Target, a DUF721 domain-containing protein from the Parcubacteria group: MGFSPIKYTLNRNIQSSGLQNQVDGARVIEIFALILKEVLGEEFNEKAKALYLKNRILTISVISSVTGQEIKLREVKIVEAINRKMEANLVERLRFLA

Starting design, an 85-residue minibinder: SNYSREIKVAMNAIAQAMGDDDEEEKLVARIFIFFQGGPGGVTAKTALKSVKKLKKLAKKKKTKEAREALPSLDFLEEELEELLA

This is the structural model for those sequences.
Amino acid sequence: MGFSPIKYTLNRNIQSSGLQNQVDGARVIEIFALILKEVLGEEFNEKAKALYLKNRILTISVISSVTGQEIKLREVKIVEAINRKMEANLVERLRFLA
Amino acid sequence: SNYSREIKVAMNAIAQAMGDDDEEEKLVARIFIFFQGGPGGVTAKTALKSVKKLKKLAKKKKTKEAREALPSLDFLEEELEELLA
């Protein structure tokens, strides 16, 4: 437990649900782009973009259903890499929109 | 692109409250693609149309979450109208 009650006594009612989810979601989106490049190659960063995280599902816009299927083949690896980098089990699966 | 924190908060609020079916998902996604970028791109005009359609859908829904997204949708509408002015 880190010391400094003032430093860690941020308004728990406000920060425990809404703002923390927004921060984590934004970081997951950035990390997805890095992981996508590492796993599938830089050309996929023009074909797919993570949009938002909701209910532990990361929604990804893809240029085509083919791109979506190519990413889906690596879903477990990508999800594990995101959660490892976040040091938290934030993402359960990917969802694709074309 | 690096939009204001208020825009990011509003977008997250509508994503959490909306997107229950295919139509809503596409409308929400268009808004996100305009502000964050994404394959194919989205124009400000298309994003504005998407916000207006989501407002109509949110008013029809019975869930408290959907009605609570209306201020965020109003905010995004005003931002988009200002960009297009």

The site lies mainly on the target's strands, spanning Ala48 to Lys54, Thr59 to Val62 and Arg95 to Leu97. At the start, binder Ala15, Val28 and Phe32 rest against target Tyr52, while the backbone of binder Ala15, Gln16 and Met18 hydrogen-bonds to target Lys54. Binder Glu25 pairs with target Arg95, and farther along, binder Gln36 bonds to the backbone of target Leu51 and binder Pro39 sits among target Lys47, Ala48 and Ser61 to Ile63. All structures and binding effects here come from computation, and none has been measured. Every edit is to the binder.

## Design 1: D20K

D20K is predicted to diminish binding, so the starting design is retained. Asp20, in the loop between the binder's first two helices, only grazes target Lys54, and lysine makes no lasting contact. A positive charge is probably unwelcome beside that target lysine.

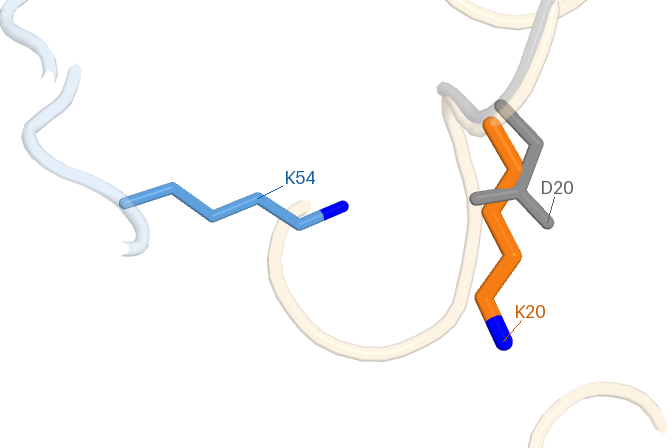
D20K beside target Lys54, with the old side chain in gray, the new one in orange and target residues in blue. Dashes in these pictures mark polar contacts in a single prediction; a bond that most other predictions lack is treated as absent in the text.

## Design 2: E25F/I33T

Together, E25F/I33T are predicted to boost binding, and this becomes the best design so far. In helix 2, Glu25 gives up its salt bridge to target Arg95, and phenylalanine lies against target Thr59, Arg95 and Phe96. Thr33 hydrogen-bonds to target Ser61, which isoleucine only leaned on. Binder Asp22 takes over the salt bridge, while binder Lys26 and Ala29 gain contact with target Leu97. The interface thus seems to add nonpolar contact without sacrificing a charge pair, though neither edit can be credited alone.

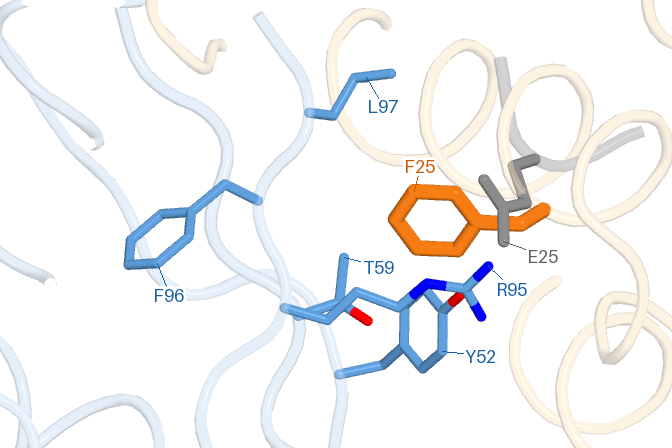
E25F with target Tyr52, Thr59, Arg95, Phe96 and Leu97.

## Design 3: K26Y/G38W

With K26Y/G38W, predicted binding is greatly diminished, and both edits are dropped. Lys26 in helix 2 had rested on target Leu97, and Gly38 in the following loop had brushed target Lys49 and Ser61. The variant cannot be placed reliably on the target. Tryptophan may crowd the loop or restrict its backbone, but the tyrosine could also be responsible.

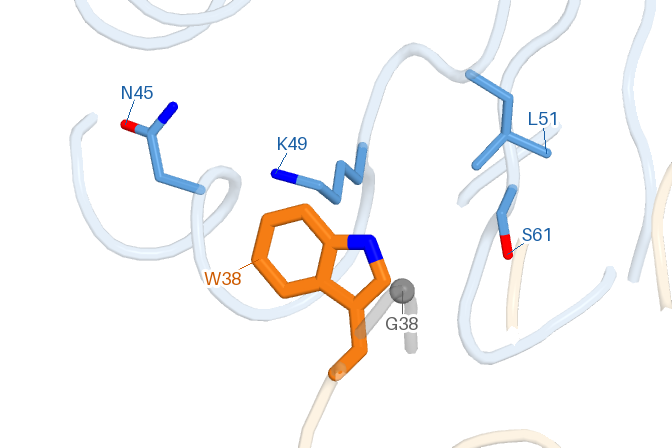
G38W laid onto the earlier design's pose, with target Asn45, Lys49, Leu51 and Ser61.

## Design 4: A29N/Q36E

A29N/Q36E is predicted to diminish binding sharply and is set aside. Both positions are in helix 2, where Ala29 touched target Leu97 and Gln36 bonded to the backbone of target Leu51. No dependable binding mode emerges. Asparagine puts a larger, polar group against a leucine, and glutamate lacks glutamine's hydrogen-bond donor, so either could matter.

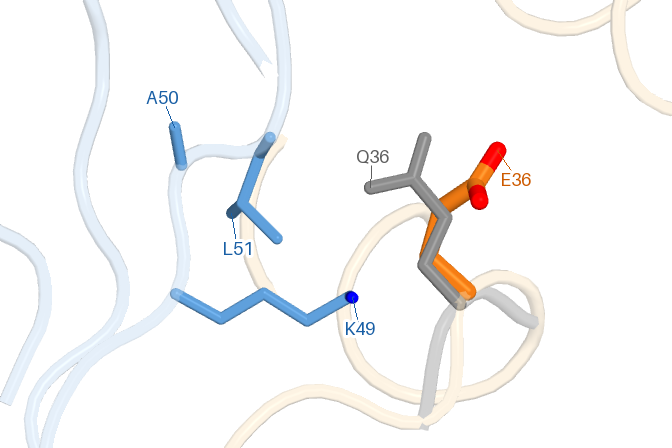
Q36E laid onto the earlier design's pose, with target Lys49, Ala50 and Leu51.

## Design 5: V28W

The model predicts that V28W greatly diminishes binding, so valine stays. Val28 in helix 2 sits against target Tyr52. Tryptophan reaches both Tyr52 and Leu51, but with the binder docked differently, suggesting that the ring is too large for the original arrangement.

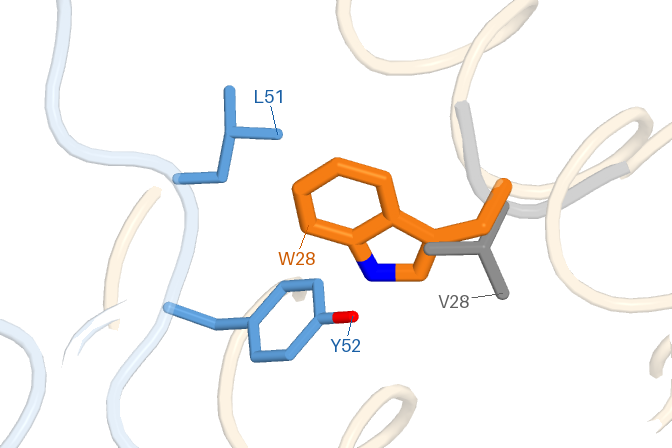
V28W with target Leu51 and Tyr52, the old binder laid onto the new pose.

## Design 6: M18E

M18E is predicted to diminish binding and is not kept. This loop residue retains its backbone bond to target Lys54, and glutamate adds a hydrogen bond to target Tyr52 and a salt bridge to target Arg95. However, binder Asp20 loses the salt bridge it makes to Lys54 in the best design so far. The new polar contacts may not repay that loss and the cost of stripping water from a carboxylate.

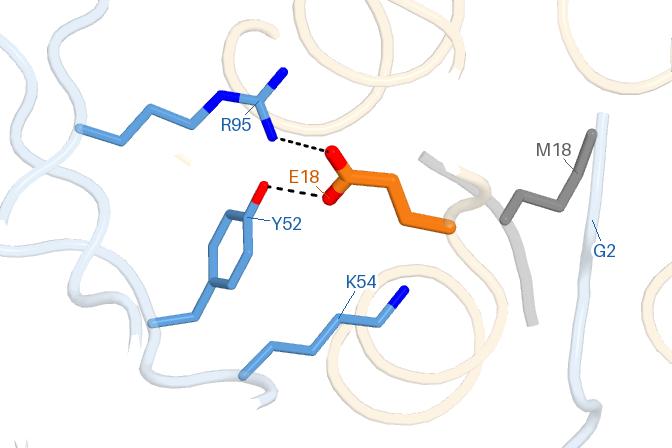
M18E with target Tyr52, Lys54 and Arg95, the old binder laid onto the new pose.

## Design 7: Q16I/D21L

Predicted binding is much diminished by Q16I/D21L, and the pair is discarded. Gln16 in helix 1 had a backbone bond to target Lys54, which isoleucine scarcely reaches. Loop residue Asp21 grazed target Arg95, whereas leucine finds no regular partner. Binder Ala15 and Gln36 also stop packing on target Tyr52 and Leu51, respectively, so the loosening extends beyond the two edited positions.

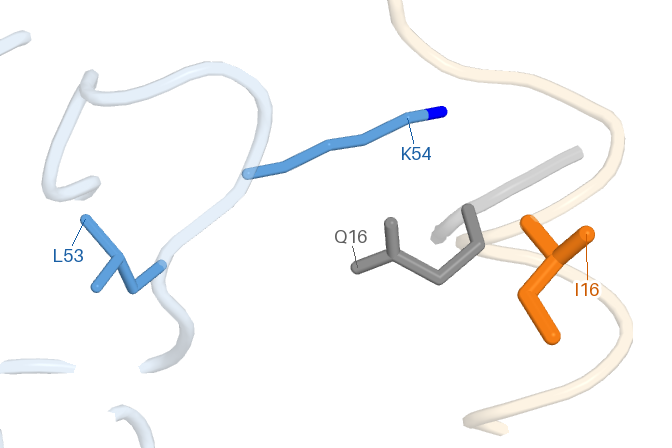
Q16I with target Leu53 and Lys54.

## Design 8: F25E/R30P

F25E/R30P is predicted to diminish binding, leaving Design 2 as the best design so far. Glu25 pairs with target Arg95 and touches Leu97, but lacks the ring's contacts with Thr59 and Phe96. Proline, which tends to disrupt helices, loses Arg30's light touch on target Leu97. The binder shifts, bringing its Arg5 and Lys8 to target Glu30 and Ala26, respectively. Meanwhile, binder Gln16 and Met18 release target Lys54, and binder Asp22 releases Arg95. The two edits' contributions cannot be separated.

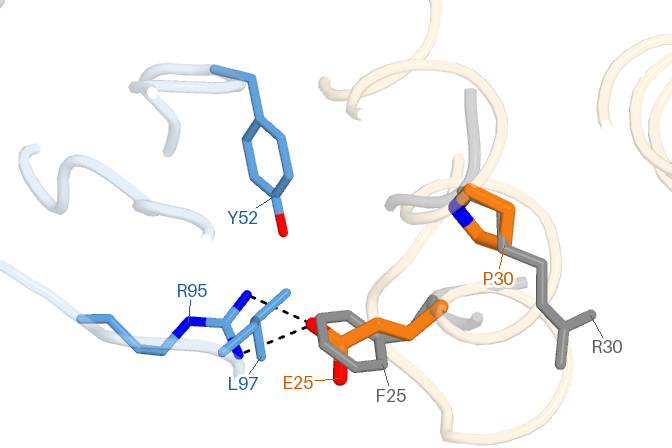
F25E/R30P with target Tyr52, Arg95 and Leu97, the old binder laid onto the new pose.

## Design 9: A15G

A15G is predicted to diminish binding severely, and alanine is retained. Ala15 in helix 1 contacts target Tyr52 and bonds through its backbone to Lys54. With glycine, the complex has no trustworthy arrangement. Removing the methyl group probably costs both packing and the helix stability that positions this backbone.

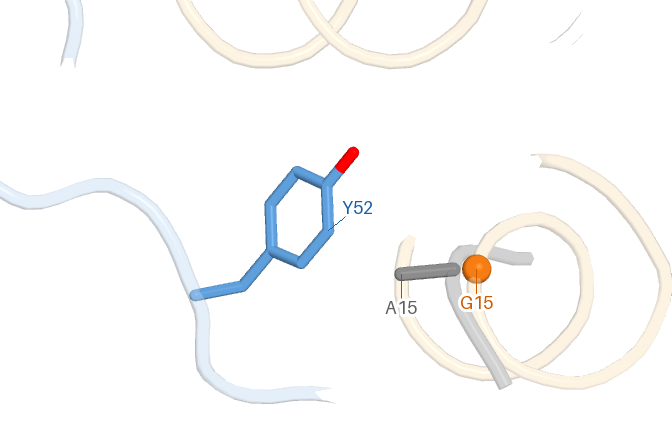
A15G with target Tyr52.

## Design 10: R30E

For R30E, the prediction is diminished binding, so it is not adopted. Either side chain at this helix 2 position only skims target Leu97. Binder Asn12 gains contact with target Gln22, but binder Lys26 leaves Leu97, hinting at an indirect effect on how the helix sits.

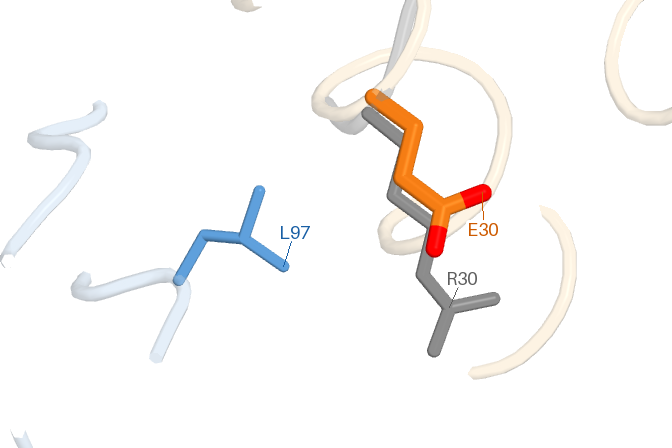
R30E with target Leu97.

## Design 11: F25L

Predicted binding is strongly diminished by F25L, and phenylalanine stays. The ring had covered target Thr59, Arg95 and Phe96, whereas the leucine variant has no well-defined placement. Being hydrophobic appears insufficient here: leucine offers neither a broad, flat face nor the charge with which glutamate engaged Arg95.

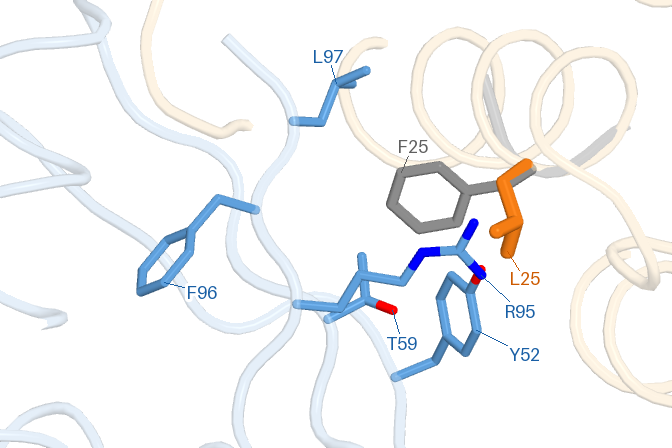
F25L laid onto the earlier design's pose, with target Tyr52, Thr59, Arg95, Phe96 and Leu97.

## Design 12: Q36I

Q36I is predicted to diminish binding greatly and is dropped. Gln36 both rested on target Leu51 and bonded to its backbone, and with isoleucine the docking becomes uncertain. Like glutamate in Design 4, isoleucine has no side-chain donor, which suggests that the amide is an anchor.

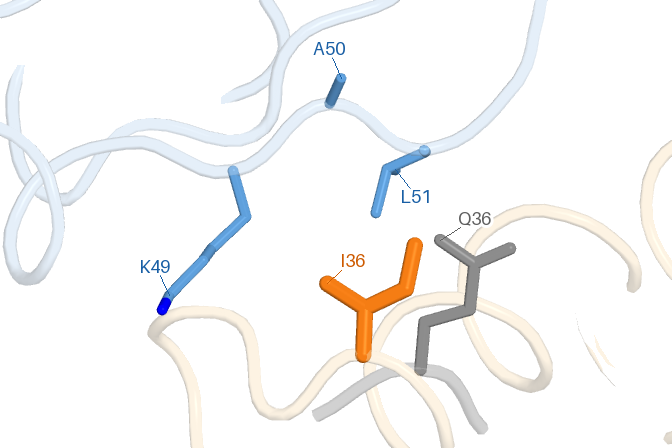
Q36I with target Lys49, Ala50 and Leu51.

## Design 13: A17I

Under A17I, predicted binding is heavily diminished, so the edit is discarded. Ala17, at the end of helix 1, hardly reaches target Lys54, and isoleucine holds no contact. Neighboring Gln16 loses its backbone bond to Lys54, possibly because the branched side chain distorts the end of the helix.

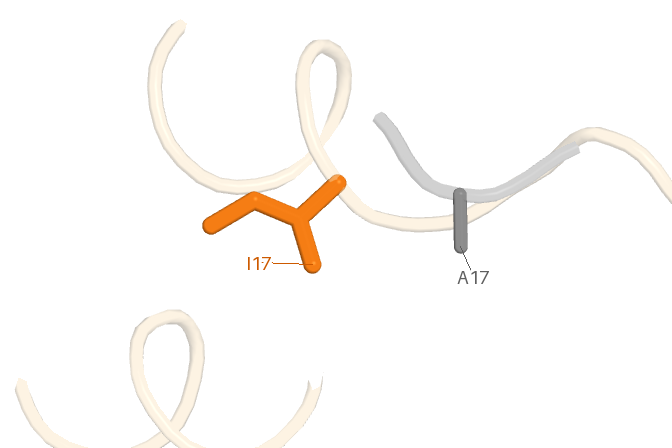
Close-up of A17I, with no target residue near enough to be drawn.

## Design 14: P39R

P39R is predicted to diminish binding drastically, and proline remains. In the loop after helix 2, Pro39 nestles among target Lys47, Ala48, Ser61, Val62 and Ile63. The arginine variant yields no convincing complex. A long, flexible, positive side chain probably fits poorly in this compact niche near target lysines.

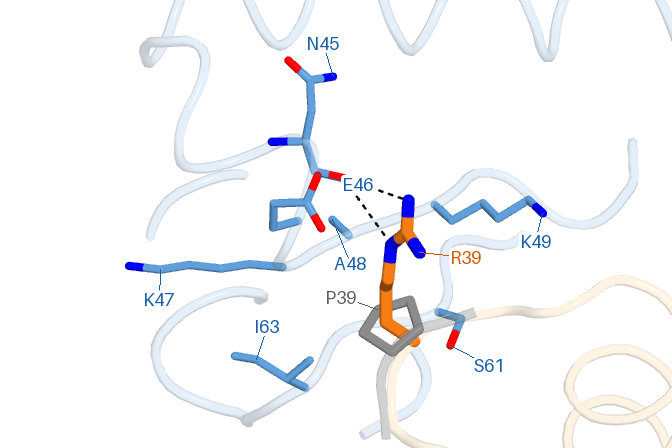
P39R with target Asn45 to Lys49, Ser61 and Ile63.

## Design 15: R30Y

The model predicts greatly diminished binding for R30Y, which is not carried forward. Tyrosine settles onto target Leu97, where arginine only brushed it, but binder Lys26 loses its own contact there, as it did with R30E. This exchange does not readily explain so large an effect.

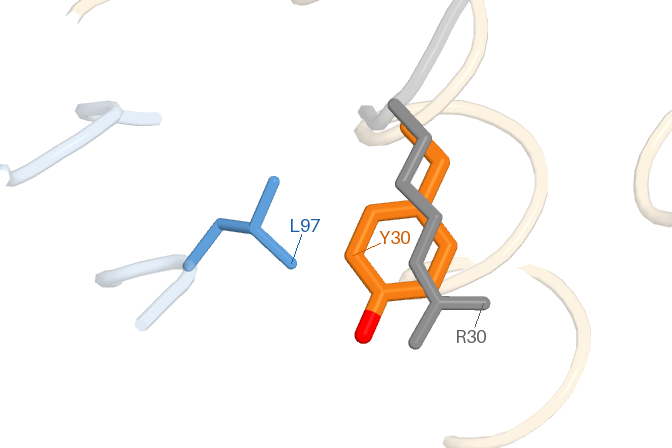
R30Y with target Leu97.

## Design 16: V28A

V28A is predicted to diminish binding and is set aside. Alanine loses valine's contact with target Tyr52, and the binder shifts so that its Arg5 and Lys8 meet target Glu30, Ala26 and Ile29. Binder Gln16 and Asp20 lose their bonds to target Lys54, as does binder Asp22 to Arg95. Taken with V28W, this suggests that a medium-sized side chain holds the binder in register.

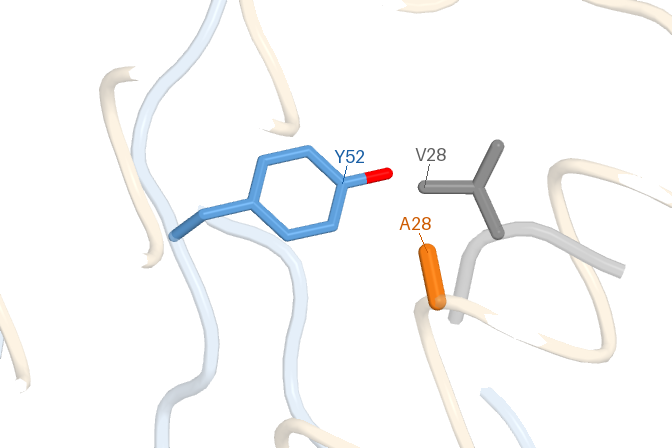
V28A with target Tyr52.

## Design 17: A29S

Predicted binding diminishes with A29S, so alanine is kept. Serine preserves the contact with target Leu97 and adds a hydrogen bond to Tyr52, but binder Lys26 comes off Leu97. A hydroxyl may be costly in this largely nonpolar spot, and serine also favors helices less than alanine does.

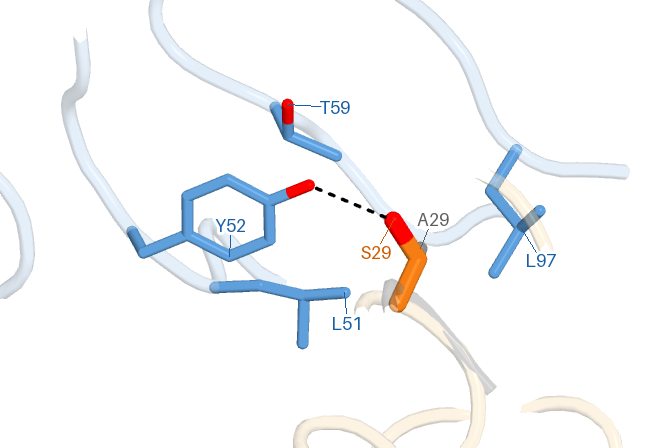
A29S with target Leu51, Tyr52, Thr59 and Leu97.

## Design 18: N12R

N12R is predicted to boost binding, making this the best design so far. Asn12 in helix 1 has no consistent partner, and arginine only just reaches target Gln22. The clearer change is in the loop, where the backbone of binder Gly19 and Asp20 now bonds to target Arg95. The benefit may therefore be indirect, although the contacts do not show how it arises.

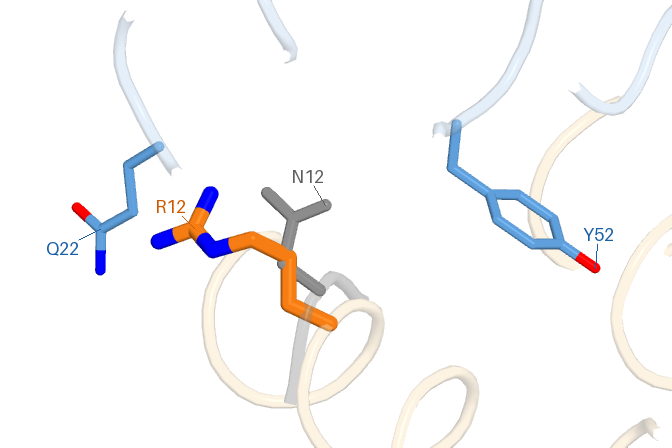
N12R with target Gln22 and Tyr52.

## Design 19: G19N

G19N is predicted to diminish binding steeply and is not retained. Gly19 bonded through its backbone to target Arg95, while asparagine hydrogen-bonds to target Tyr52 and Arg95 and presses on Tyr52 and Lys54. In exchange, binder Met18 loses its backbone bond to Lys54, and binder Asp20 loses its links to both Lys54 and Arg95. Glycine probably permits a loop shape that serves its neighbors.

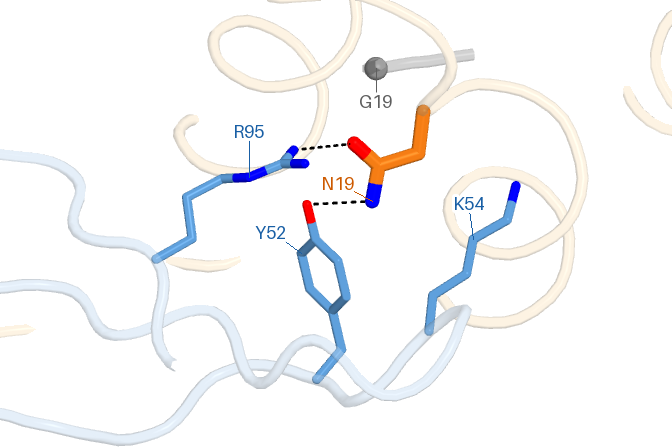
G19N with target Tyr52, Lys54 and Arg95.

## Final design

The best design overall is Design 18, which carries N12R/E25F/I33T and is predicted to bind far better than the start, with a confidently modelled interface.

Final sequence: SNYSREIKVAMRAIAQAMGDDDEEFKLVARIFTFFQGGPGGVTAKTALKSVKKLKKLAKKKKTKEAREALPSLDFLEEELEELLA

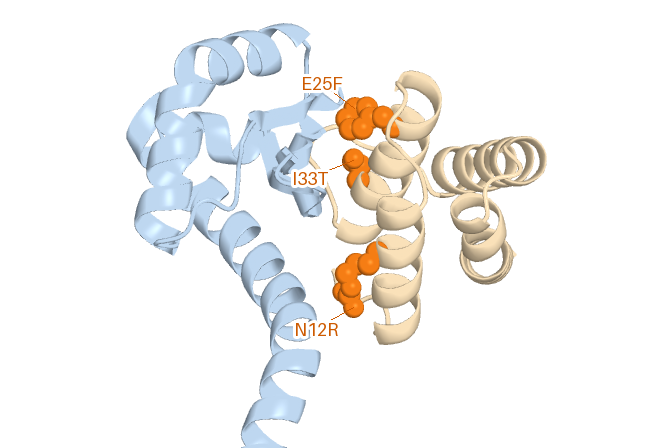
The whole final complex, with the target in pale blue, the binder in pale orange and side chains that differ from the start as orange spheres.

## What the target wants from a binder

The predictions favor closely fitted nonpolar residues over the target's strands: alanine at binder position 15 and valine at 28 against target Tyr52, an aromatic ring at 25 over target Thr59 and Arg95 to Leu97, and alanine at 29 against Leu97. Binder Phe32, never varied, covers target Leu51 and Tyr52. At one end, they favor glutamine at 36 for the backbone of target Leu51 and compact proline at 39. Threonine at 33 bonds to target Ser61, though it was introduced only alongside E25F.

At the other end, target Lys54 and Arg95 appear to need backbone hydrogen bonds from binder positions 15, 16 and 18 to 20, supported by aspartates at 20 and 22. The predictions favor alanine at 17, methionine at 18 and glycine at 19, along with arginine at the peripheral positions 12 and 30.

They disfavor a positive charge at 20 or 39, a much larger or smaller residue at 28, and edits that gain a contact while displacing those of their neighbors.